# What Does This Dioxygenase Ask of a Minibinder? A Problem Set in Mutations

The target is the 2-oxoglutarate-dependent dioxygenase DAO from Brassicaceae; the sequence shown may be one domain of it.

Target sequence: MADLNEVIPTIDLKGVPDEKLNQQIREASERWGCFKVMNHGVSSSLLSEMKKTVTDLHERPHEVKIRNTDVILASGYKPRSELNPLYESFGLFDVASPQAINIFCDKLEASAEQREIMVKYGKVMDGLAKDLTRMLAKSYELADPDICKEWPSQFRISKYHFNPETVGKNGLIIHTDPGFLTIVHGDDNVGGLEAMLDHSSGTYYPINTSPNTLTVNLGDMAKIWSNGRLCNVKHRVQCKEAKMRITISTFLLIPMDEVVEPPSEFVDVEHPRLYKPISDGELRKIRLSNNMHDGESFQFITLK

Starting binder, 77 residues, our first baseline: MTEKELADLKIKLFMKTFKWFFGDIEEALKLYEKYVDDNDDDDDDDDDDAELEAKEKFIWKLHQKFNKKTEGVFILG

This is the structural model for those sequences.
């Protein structure tokens, strides 16, 4: 079941009463900012069909892929580059919108079947991200734990061109996620995700691939929202083996213009406010202006 | 909204997005000025497909500049 050497837990979403489940999610999110989930309610066939769909979409001709442009930050087609020569991706905002998915699919000339798979997957993954967020909010006994009802989600559909000459190289450099919560639909056949779970040593720990599990990371907005309680885990992807790696990440985001500050339950005399109120868009602007991607941007928003 | 009007709106939105995030849109303005110059001398305005194709190529150039400026910061795994 779980790897005896793996530091982060695999949390069974059906295996315990809700109060205990919510506490497990909170403890992992505070301690590591990273955990895996099983019995998450996403069918294995949908996961497999989506993996096949995005693999086919990555195979579209270059002339088709470059038509997929978007003004939304981190959206549209991202070809291989000098900085990330092994990495290619598509960003898709907003995954709960069938209209947004239809536009994306039209530009990539996806089949009707591929479109149906993407619409279903987007709804299911957006729902799971919001369910996990509500469980986390309930673990803190917030008055209204449905904090994310209108929050959008974004896909990152990634392809890593791993081959024998790239073993030991970076697939994706160290970073924190700028959003609230990320679900990683990893590749069953290829690992490489690593997290910095021990901040004192700076040691990376592998996040092992397990069938029918999903990996969950907390991001910068979760740390701000929780007044520093939640860990915005630093992570990277390394080429461990010479196999092409395909992943799909779902990012639950706080709306770009919504200014975030902790609920009153997180602030008292013993837990003073740690961060300036800030929006997702403003935090991303600080990250871009200072070329900071792995948590250093917090120095500009930390009070006292 | 026609495809040409949508493309024009998208160009406008890219320029606003560049200014918001980077404060300096000089490279984007240089690309825009070249695009305008390249299309300003078109004596044959009855080729709507060629005009749309030119706009889409320009939108891709803007998108590529955006990709490059964000490459090291919004990589998500």
């Amino acid at each position: 079941m779980a790897d005896l050497n793996e530091v982060i837990p695999t949390i069974d979403l059906k295996g315990v009463p809700d109060e205990k489940l919510n506490q497990q999610i909170r403890e992992a999110s505070e301690r590591w900012g990273c955990f895996k989930v099983m019995n998450h309610g996403v069918s294995s066939s949908l996961l497999s069909e989506m993996k096949k769909t995005v693999t086919d979409l990555h195979e579209r001709p270059h002339e088709v892929k470059i038509r997929n442009t978007d003004v939304i930050l981190a959206s549209g087609y991202k070809p291989r580059s000098e900085l990330n020569p092994l990495y290619e991706s598509f960003g898709l905002f907003d995954v709960a919108s069938p209209q947004a998915i239809n536009i994306f699919c039209d530009k990539l000339e996806a089949s009707a079947e591929q479109r149906e798979i993407m619409v279903k997957y987007g709804k299911v993954m957006d729902g799971l991200a919001k369910d996990l967020t509500r469980m986390l909010a309930k673990s803190y006994e917030l008055a209204d734990p449905d904090i994310c009802k209108e929050w959008p989600s974004q896909f990152r559909i990634s392809k890593y061109h791993f081959n024998p000459e790239t073993v030991g190289k970076n697939g994706l450099i160290i970073h924190t996620d700028p959003g609230f919560l990320t679900i990683v639909h990893g590749d069953d056949n290829v690992g490489g995700l690593e997290a910095m779970l021990d901040h004192s040593s700076g040691t990376y720990y592998p996040i092992n691939t397990s069938p029918n599990t999903l990996t969950v990371n907390l991001g910068d907005m979760a740390k701000i929202w929780s007044n520093g309680r939640l860990c915005n885990v630093k992570h990277r992807v390394q080429c461990k083996e010479a196999k092409m790696r395909i992943t799909i990440s779902t990012f639950l985001l706080i709306p770009m213009d919504e200014v975030v500050e902790p609920p009153s339950e997180f602030v008292d005399v013993e837990h003073p406010r740690l961060y300036k109120p800030i929006s997702d868009g403003e935090l991303r602007k600080i990250r871009l202006s200072n070329n900071m991607h792995d948590g250093e941007s917090f120095q500009f928003i930390t009070l006292k | 909204m026609t495809e040409k009007e949508l493309a024009d709106l998208k160009i406008k939105l890219f320029m606003k997005t560049f200014k918001w995030f980077f404060g300096d849109i000089e490279e984007a303005l240089k690309l825009y000025e070249k695009y305008v110059d390249d299309n300003d001398d078109d004596d044959d305005d009855d080729d709507d497909d060629a005009e749309l194709e030119a706009k889409e190529k320009f939108i891709w150039k803007l998108h590529q500049k955006f990709n490059k400026k964000t490459e090291g910061v919004f990589i998500l795994g």

Every structure and every binding effect below is computed; none has been measured.

## L13→F + W60→A + E71→D

Problem: In helix 1, the binder's L13 packs against target V71. In helix 4, W60 covers target I66, T69, Y77 and P79, while E71 hydrogen-bonds to target S81 and the backbone of L83. What happens when all three change?

Solution: The mutant is predicted to destabilize the complex strongly, and the baseline stays. The model gives no reliable placement for the new side chains, so no new contacts can be read. One likely contributor is W60→A, which swaps a broad aromatic surface for a single methyl group, but the three mutations are not separated.

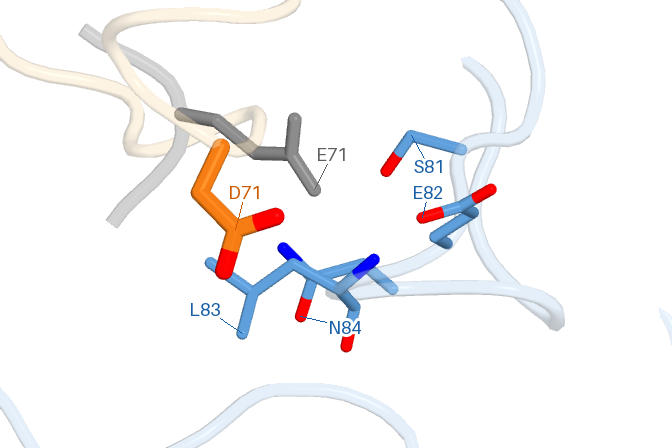
E71→D laid onto the earlier pose, with the old side chain gray, the new one orange and target residues S81, E82, L83 and N84 blue. Each close-up shows one of several predicted models, with close polar atoms joined by dashes; some don't hold up in repeat predictions, and the text doesn't count them.

## F66→M + I75→P

Problem: F66, in helix 4, packs on target L73. I75, in the loop near the binder's C-terminus, packs on target L172 and I173, and its backbone hydrogen-bonds to H175. Can methionine and proline do these jobs?

Solution: Predicted binding is weaker, so the baseline is unchanged. M66 actually reaches more of the target, touching V71, I72 and L73, but P75 keeps only L172 and loses the backbone bond. Elsewhere, K10 gives up a hydrogen bond to target T69. These losses plausibly outweigh the gains, though the two mutations cannot be judged apart.

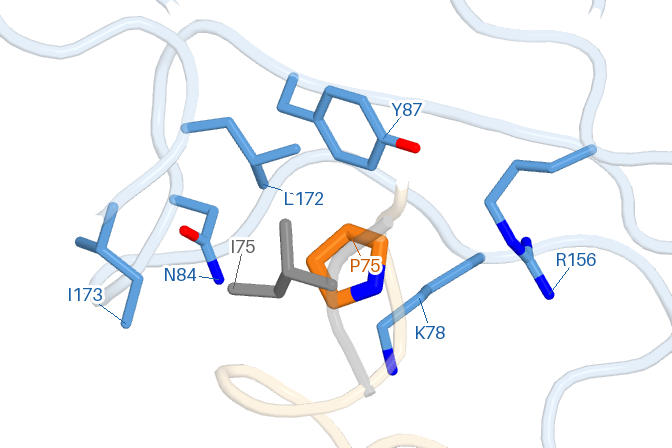
I75→P, with target residues K78, N84, Y87, R156, L172 and I173.

## H63→Y + L76→R

Problem: H63, in helix 4, packs on target T69 and G76 and hydrogen-bonds to the backbone of Y77. L76, in the C-terminal loop, packs on target P178 and F251. What if the first becomes tyrosine and the second arginine?

Solution: This is a far poorer predicted binder, and the baseline holds. Its interface is too uncertain to describe. A plausible reason is that arginine brings a positive charge to a spot where leucine met largely nonpolar neighbors; the share owed to H63→Y is unknown.

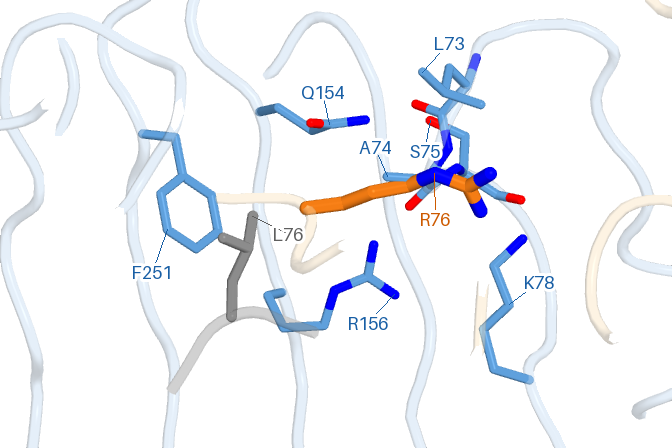
L76→R laid onto the earlier pose, near target residues L73, A74, S75, K78, Q154, R156 and F251.

## N67→H + E71→A

Problem: Two helix 4 residues change. N67 hydrogen-bonds to target K78 and to the backbone of Y77; E71 hydrogen-bonds to target S81 and the backbone of L83. Does the complex tolerate histidine and alanine here?

Solution: Predicted affinity falls sharply, and neither mutation is kept. The modelled contacts are not dependable enough to list. Alanine's side chain cannot hydrogen-bond, so losing E71's polar links is a likely part of the cost.

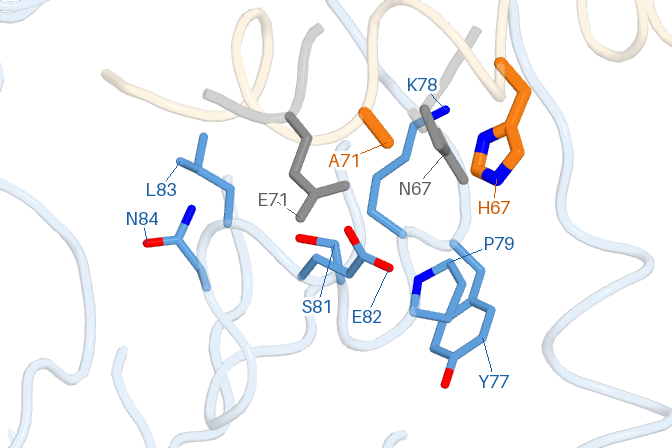
N67→H and E71→A, with target residues Y77, K78, P79, S81, E82, L83 and N84.

## E71→N + F74→L

Problem: E71 again holds target S81 and L83. F74, in the C-terminal loop, packs on target L73, A74, R284 and L288. Asparagine keeps polarity without charge; leucine keeps greasiness without the ring. Is that enough?

Solution: The pair is computed to be highly unfavorable, and the baseline remains. With no trustworthy view of the new interface, the cause stays open. Perhaps the acid's negative charge matters near target K78, but this mutant does not isolate it.

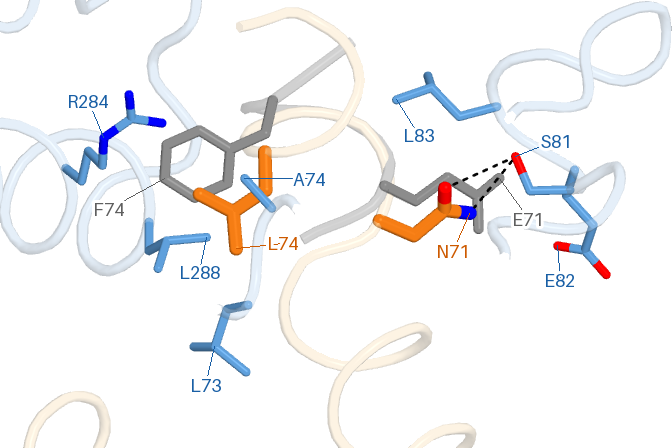
F74→L and E71→N, with target residues L73, A74, S81, E82, L83, R284 and L288.

## L13→F + F74→W

Problem: Now both side chains grow. L13 packs on target V71, and F74 on target L73, A74, R284 and L288. Does more aromatic surface help?

Solution: The mutant is predicted to destabilize the complex by a wide margin, so the baseline survives. Where the larger rings would settle is unclear from the model. Excess bulk at one or both sites is a reasonable suspicion, no more.

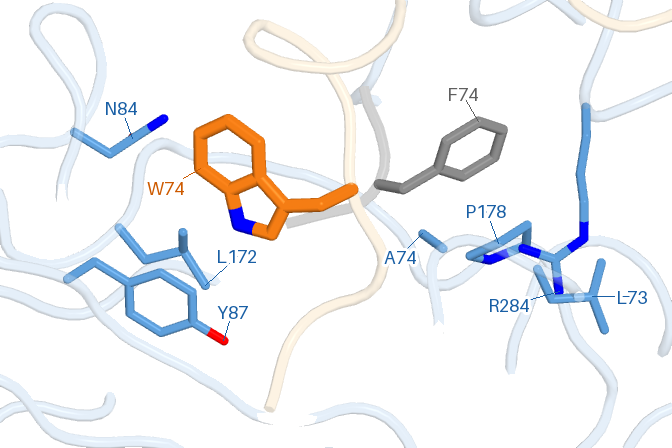
F74→W, with target residues L73, A74, N84, Y87, L172, P178 and R284.

## T17→A + W20→F + F22→P

Problem: Three helix 1 residues change. T17 only grazes target V71, W20 packs on target K285 and makes a backbone hydrogen bond to it, and F22 packs on target L288. How does the helix fare?

Solution: Predicted binding is much weaker, and all three mutations are dropped. The new contacts cannot be resolved with confidence. F22→P is a natural suspect, since proline tends to disrupt helices and also removes the aromatic ring.

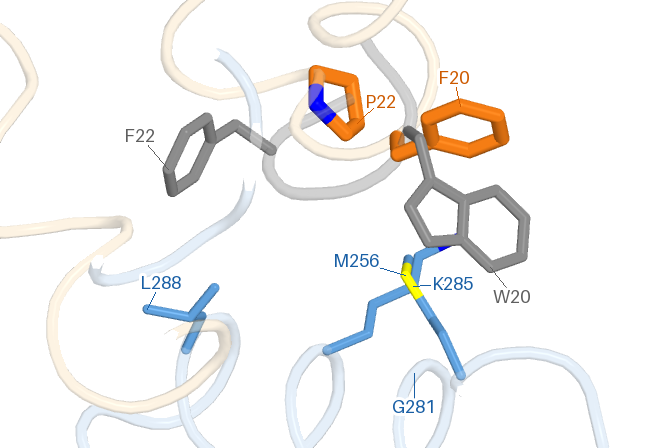
W20→F and F22→P laid onto the earlier pose, with target residues M256, G281, K285 and L288.

## F14→Y + W20→F

Problem: In helix 1, F14 packs on target D70 and V71, while W20 packs on target K285 and hydrogen-bonds to it through its backbone. What do a hydroxyl at 14 and a smaller ring at 20 bring?

Solution: This is a better predicted binder and becomes the new baseline, carrying both mutations. Y14 hydrogen-bonds to the backbone of target D70 and still packs on V71. F20 keeps its backbone bond to K285 and adds contact with G281. Some packing on target L73 is lost, as is I75's backbone bond to H175. The added polar contact at Y14 may help, but credit belongs to the pair.

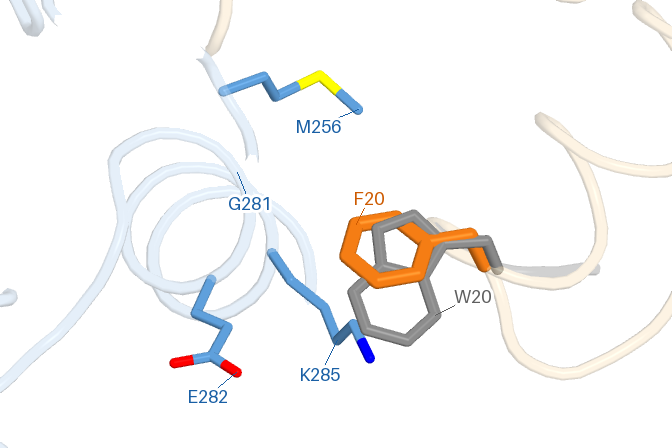
W20→F, with target residues M256, G281, E282 and K285.

## H63→L + G72→I

Problem: H63 still packs on target T69 and G76 and bonds to the backbone of Y77. G72, in the loop after helix 4, lies lightly against target L83 and H293. Would two greasier residues serve better?

Solution: Predicted affinity drops severely, and the baseline is retained. No settled set of contacts emerges. Leucine cannot replace the histidine's side-chain hydrogen bond, which may explain part of the loss; the effect of G72→I is not isolated.

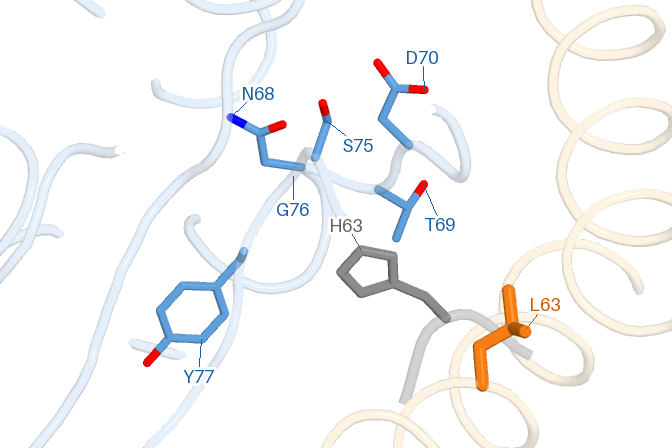
H63→L laid onto the earlier pose, with target residues N68, T69, D70, S75, G76 and Y77.

## K10→L + N67→K

Problem: K10, in helix 1, hydrogen-bonds to target T69 but has target K107, a like charge, nearby. N67, in helix 4, bonds to the backbone of target Y77 and packs on K78. Is it useful to remove one lysine and add another?

Solution: The swap is computed to be strongly unfavorable; the baseline does not move. The new side chains have no dependable positions. Two costs seem plausible: leucine cannot hydrogen-bond to T69, and K67 brings positive charge toward target K78.

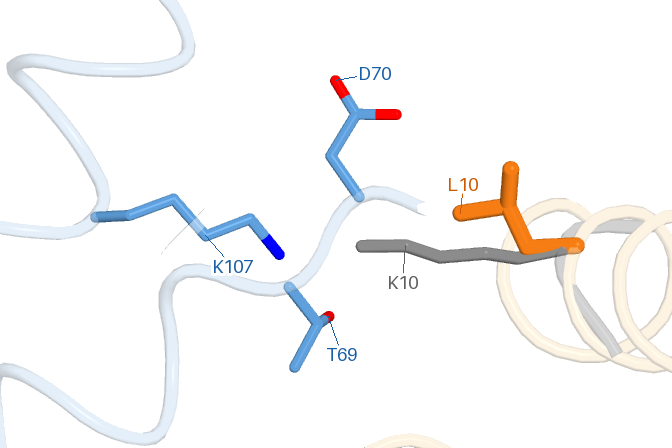
K10→L laid onto the earlier pose, with target residues T69, D70 and K107.

## F21→Y + L76→G

Problem: F21, in helix 1, packs on target M256, R284, K285 and L288. L76, in the C-terminal loop, packs on target P178 and F251. What follows from adding a hydroxyl to one and deleting the other's side chain?

Solution: The mutant is predicted to stabilize the complex, and both mutations join the baseline. Y21 now packs on target L73, K285 and L288, while G76 makes only glancing contacts. F66 and T70 gain packing on L73. That renewed packing may compensate for the lost leucine, though the pair cannot be split.

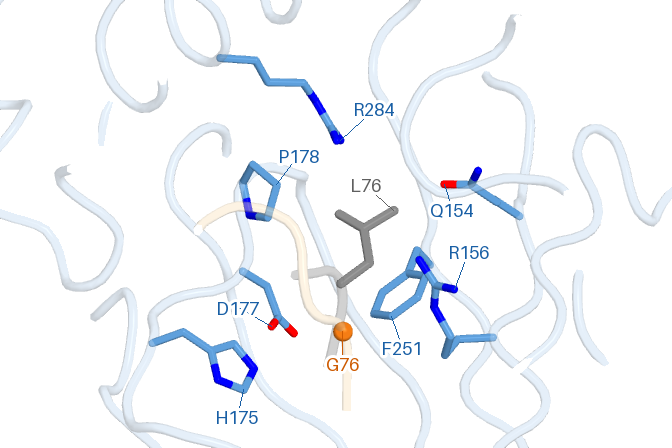
L76→G, with target residues Q154, R156, H175, D177, P178, F251 and R284.

## N67→K + E71→K

Problem: In helix 4, N67 bonds to the backbone of target Y77 and packs on K78; E71 bonds to target S81 and the backbone of L83. What do two lysines do?

Solution: This is a far poorer predicted binder, and the baseline stands. Its contacts cannot be assigned securely. Placing two positive charges near target K78 probably causes repulsion.

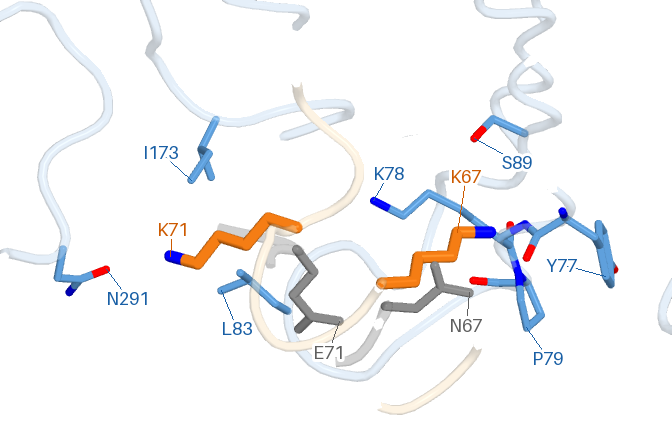
E71→K and N67→K laid onto the earlier pose, with target residues Y77, K78, P79, L83, S89, I173 and N291.

## K69→H + G77→Y

Problem: K69, in helix 4, just brushes target L288. G77, the binder's last residue, lies lightly near several target residues, including Y160, H235 and S249. Can a tyrosine at the end exploit that neighborhood?

Solution: Predicted binding is weaker, and both mutations are discarded. Yet Y77 forms many contacts: hydrogen bonds to target D177, N217 and H235, backbone bonds to Y160 and R245, and broad packing. H69 still only brushes L288. The contacts do not explain the decline, a reminder that more contacts need not mean a better prediction.

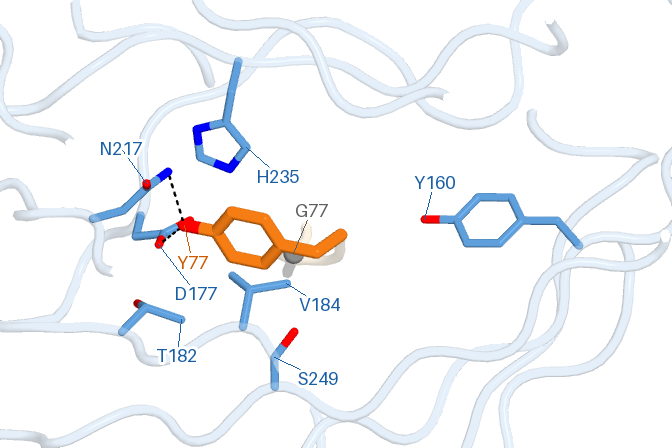
G77→Y, with target residues Y160, D177, T182, V184, N217, H235 and S249.

## F20→I + W60→F + E71→K

Problem: F20, in helix 1, packs on target G281 and K285. In helix 4, W60 covers target I66, T69, Y77 and P79, and E71 bonds to target S81 and L83. Can all three be replaced together?

Solution: The mutant is predicted to destabilize the complex greatly, leaving the baseline intact. The model does not fix the new interface. The charge reversal at 71, close to target K78, is one likely fault, with the reduced aromatic surface a possible second.

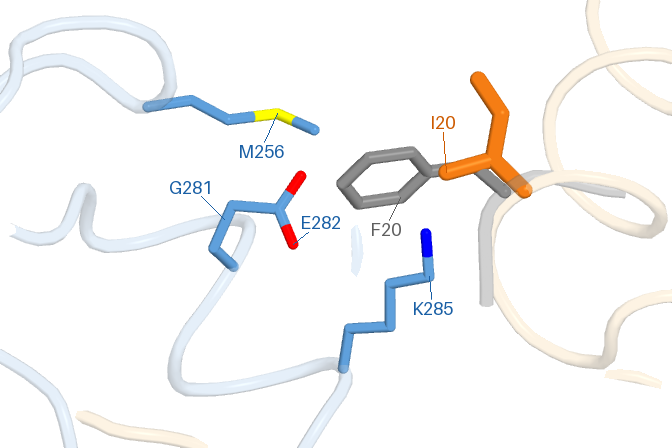
F20→I laid onto the earlier pose, with target residues M256, G281, E282 and K285.

## K65→L + E71→D + F74→L

Problem: K65, in helix 4, has no lasting contact with the target. E71 bonds to target S81 and L83, and F74 packs on target L73 and R284. What does this trio do?

Solution: Predicted affinity rises, and all three mutations enter the baseline. D71 forms a salt bridge with target K78 and hydrogen bonds to S81 and N84. L74 shifts to target K78, N84, Y87 and L172; L65 still has no steady contact. The new salt bridge is a likely contributor, but the mutations are not tested singly.

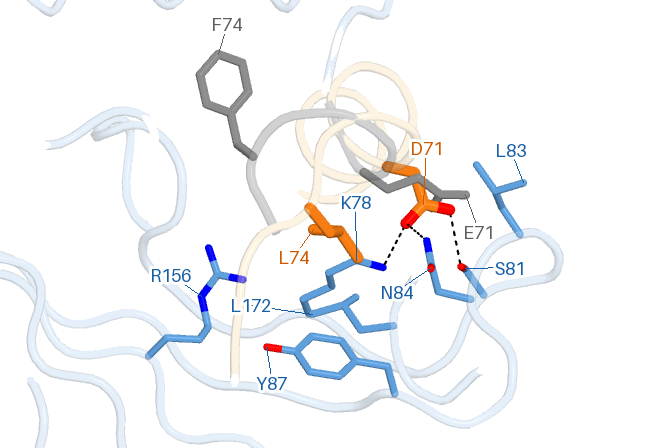
F74→L and E71→D, with target residues K78, S81, L83, N84, Y87, R156 and L172.

## F66→Q + I75→L

Problem: F66, in helix 4, packs on target V71 and L73. I75, in the C-terminal loop, packs on target H175, P178 and F251, with a backbone bond to R156. Do glutamine and leucine improve matters?

Solution: The pair is computed to be unfavorable, so the baseline is final. Q66 gains a hydrogen bond to the backbone of target V71 but packs only on L73. L75 moves to L172, I173 and H175, and neighboring L74 loses K78, N84 and Y87. That lost packing may account for the decline.

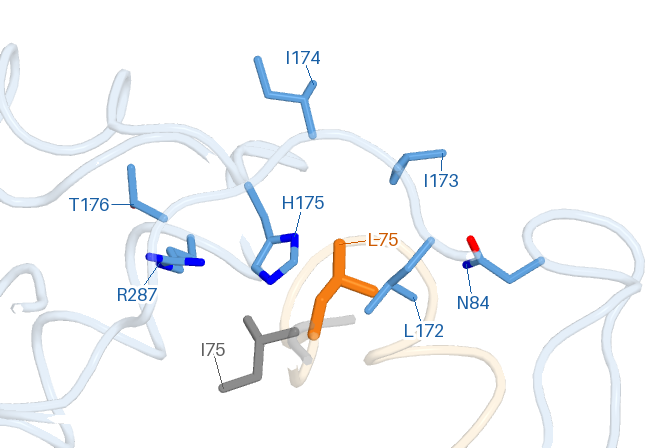
I75→L, with target residues N84, L172, I173, I174, H175, T176 and R287.

## The design that remains

The overall best carries F14→Y + W20→F + F21→Y + K65→L + E71→D + F74→L + L76→G, and is a far better predicted binder than the start.

Final binder: MTEKELADLKIKLYMKTFKFYFGDIEEALKLYEKYVDDNDDDDDDDDDDAELEAKEKFIWKLHQLFNKKTDGVLIGG

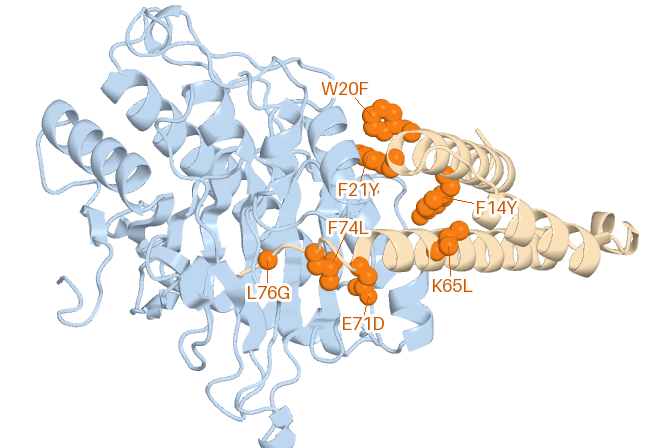
The whole final complex, with the target pale blue, the binder pale orange and the side chains that differ from the start shown as orange spheres.

## What this target wants from a binder

The predictions favor two helices and a C-terminal loop working together. In helix 1, they favor a lysine at 10 that bonds to target T69, and aromatic residues at 14, 20, 21 and 22, with tyrosine at 14 and 21 and phenylalanine at 20 in the best design. Proline at 22 is best avoided.

In helix 4, position 60 appears to want tryptophan over target I66, T69, Y77 and P79; H63 and N67 are best kept for their polar links. Position 71 favors an acid near target K78: alanine, asparagine and lysine appear only in mutants that fare far worse. F66 also looks worth keeping, since methionine and glutamine both accompany weaker predictions.

In the loop, leucine at 74 works alongside D71 but not alongside N71. Isoleucine at 75 outlasts proline and leucine, while glycine suits 76 and 77 better than the bulkier residues tried. Extra positive charge near K78 is the clearest thing to avoid. Because every mutant combines mutations, these preferences remain inferences about positions, not proof for any single change.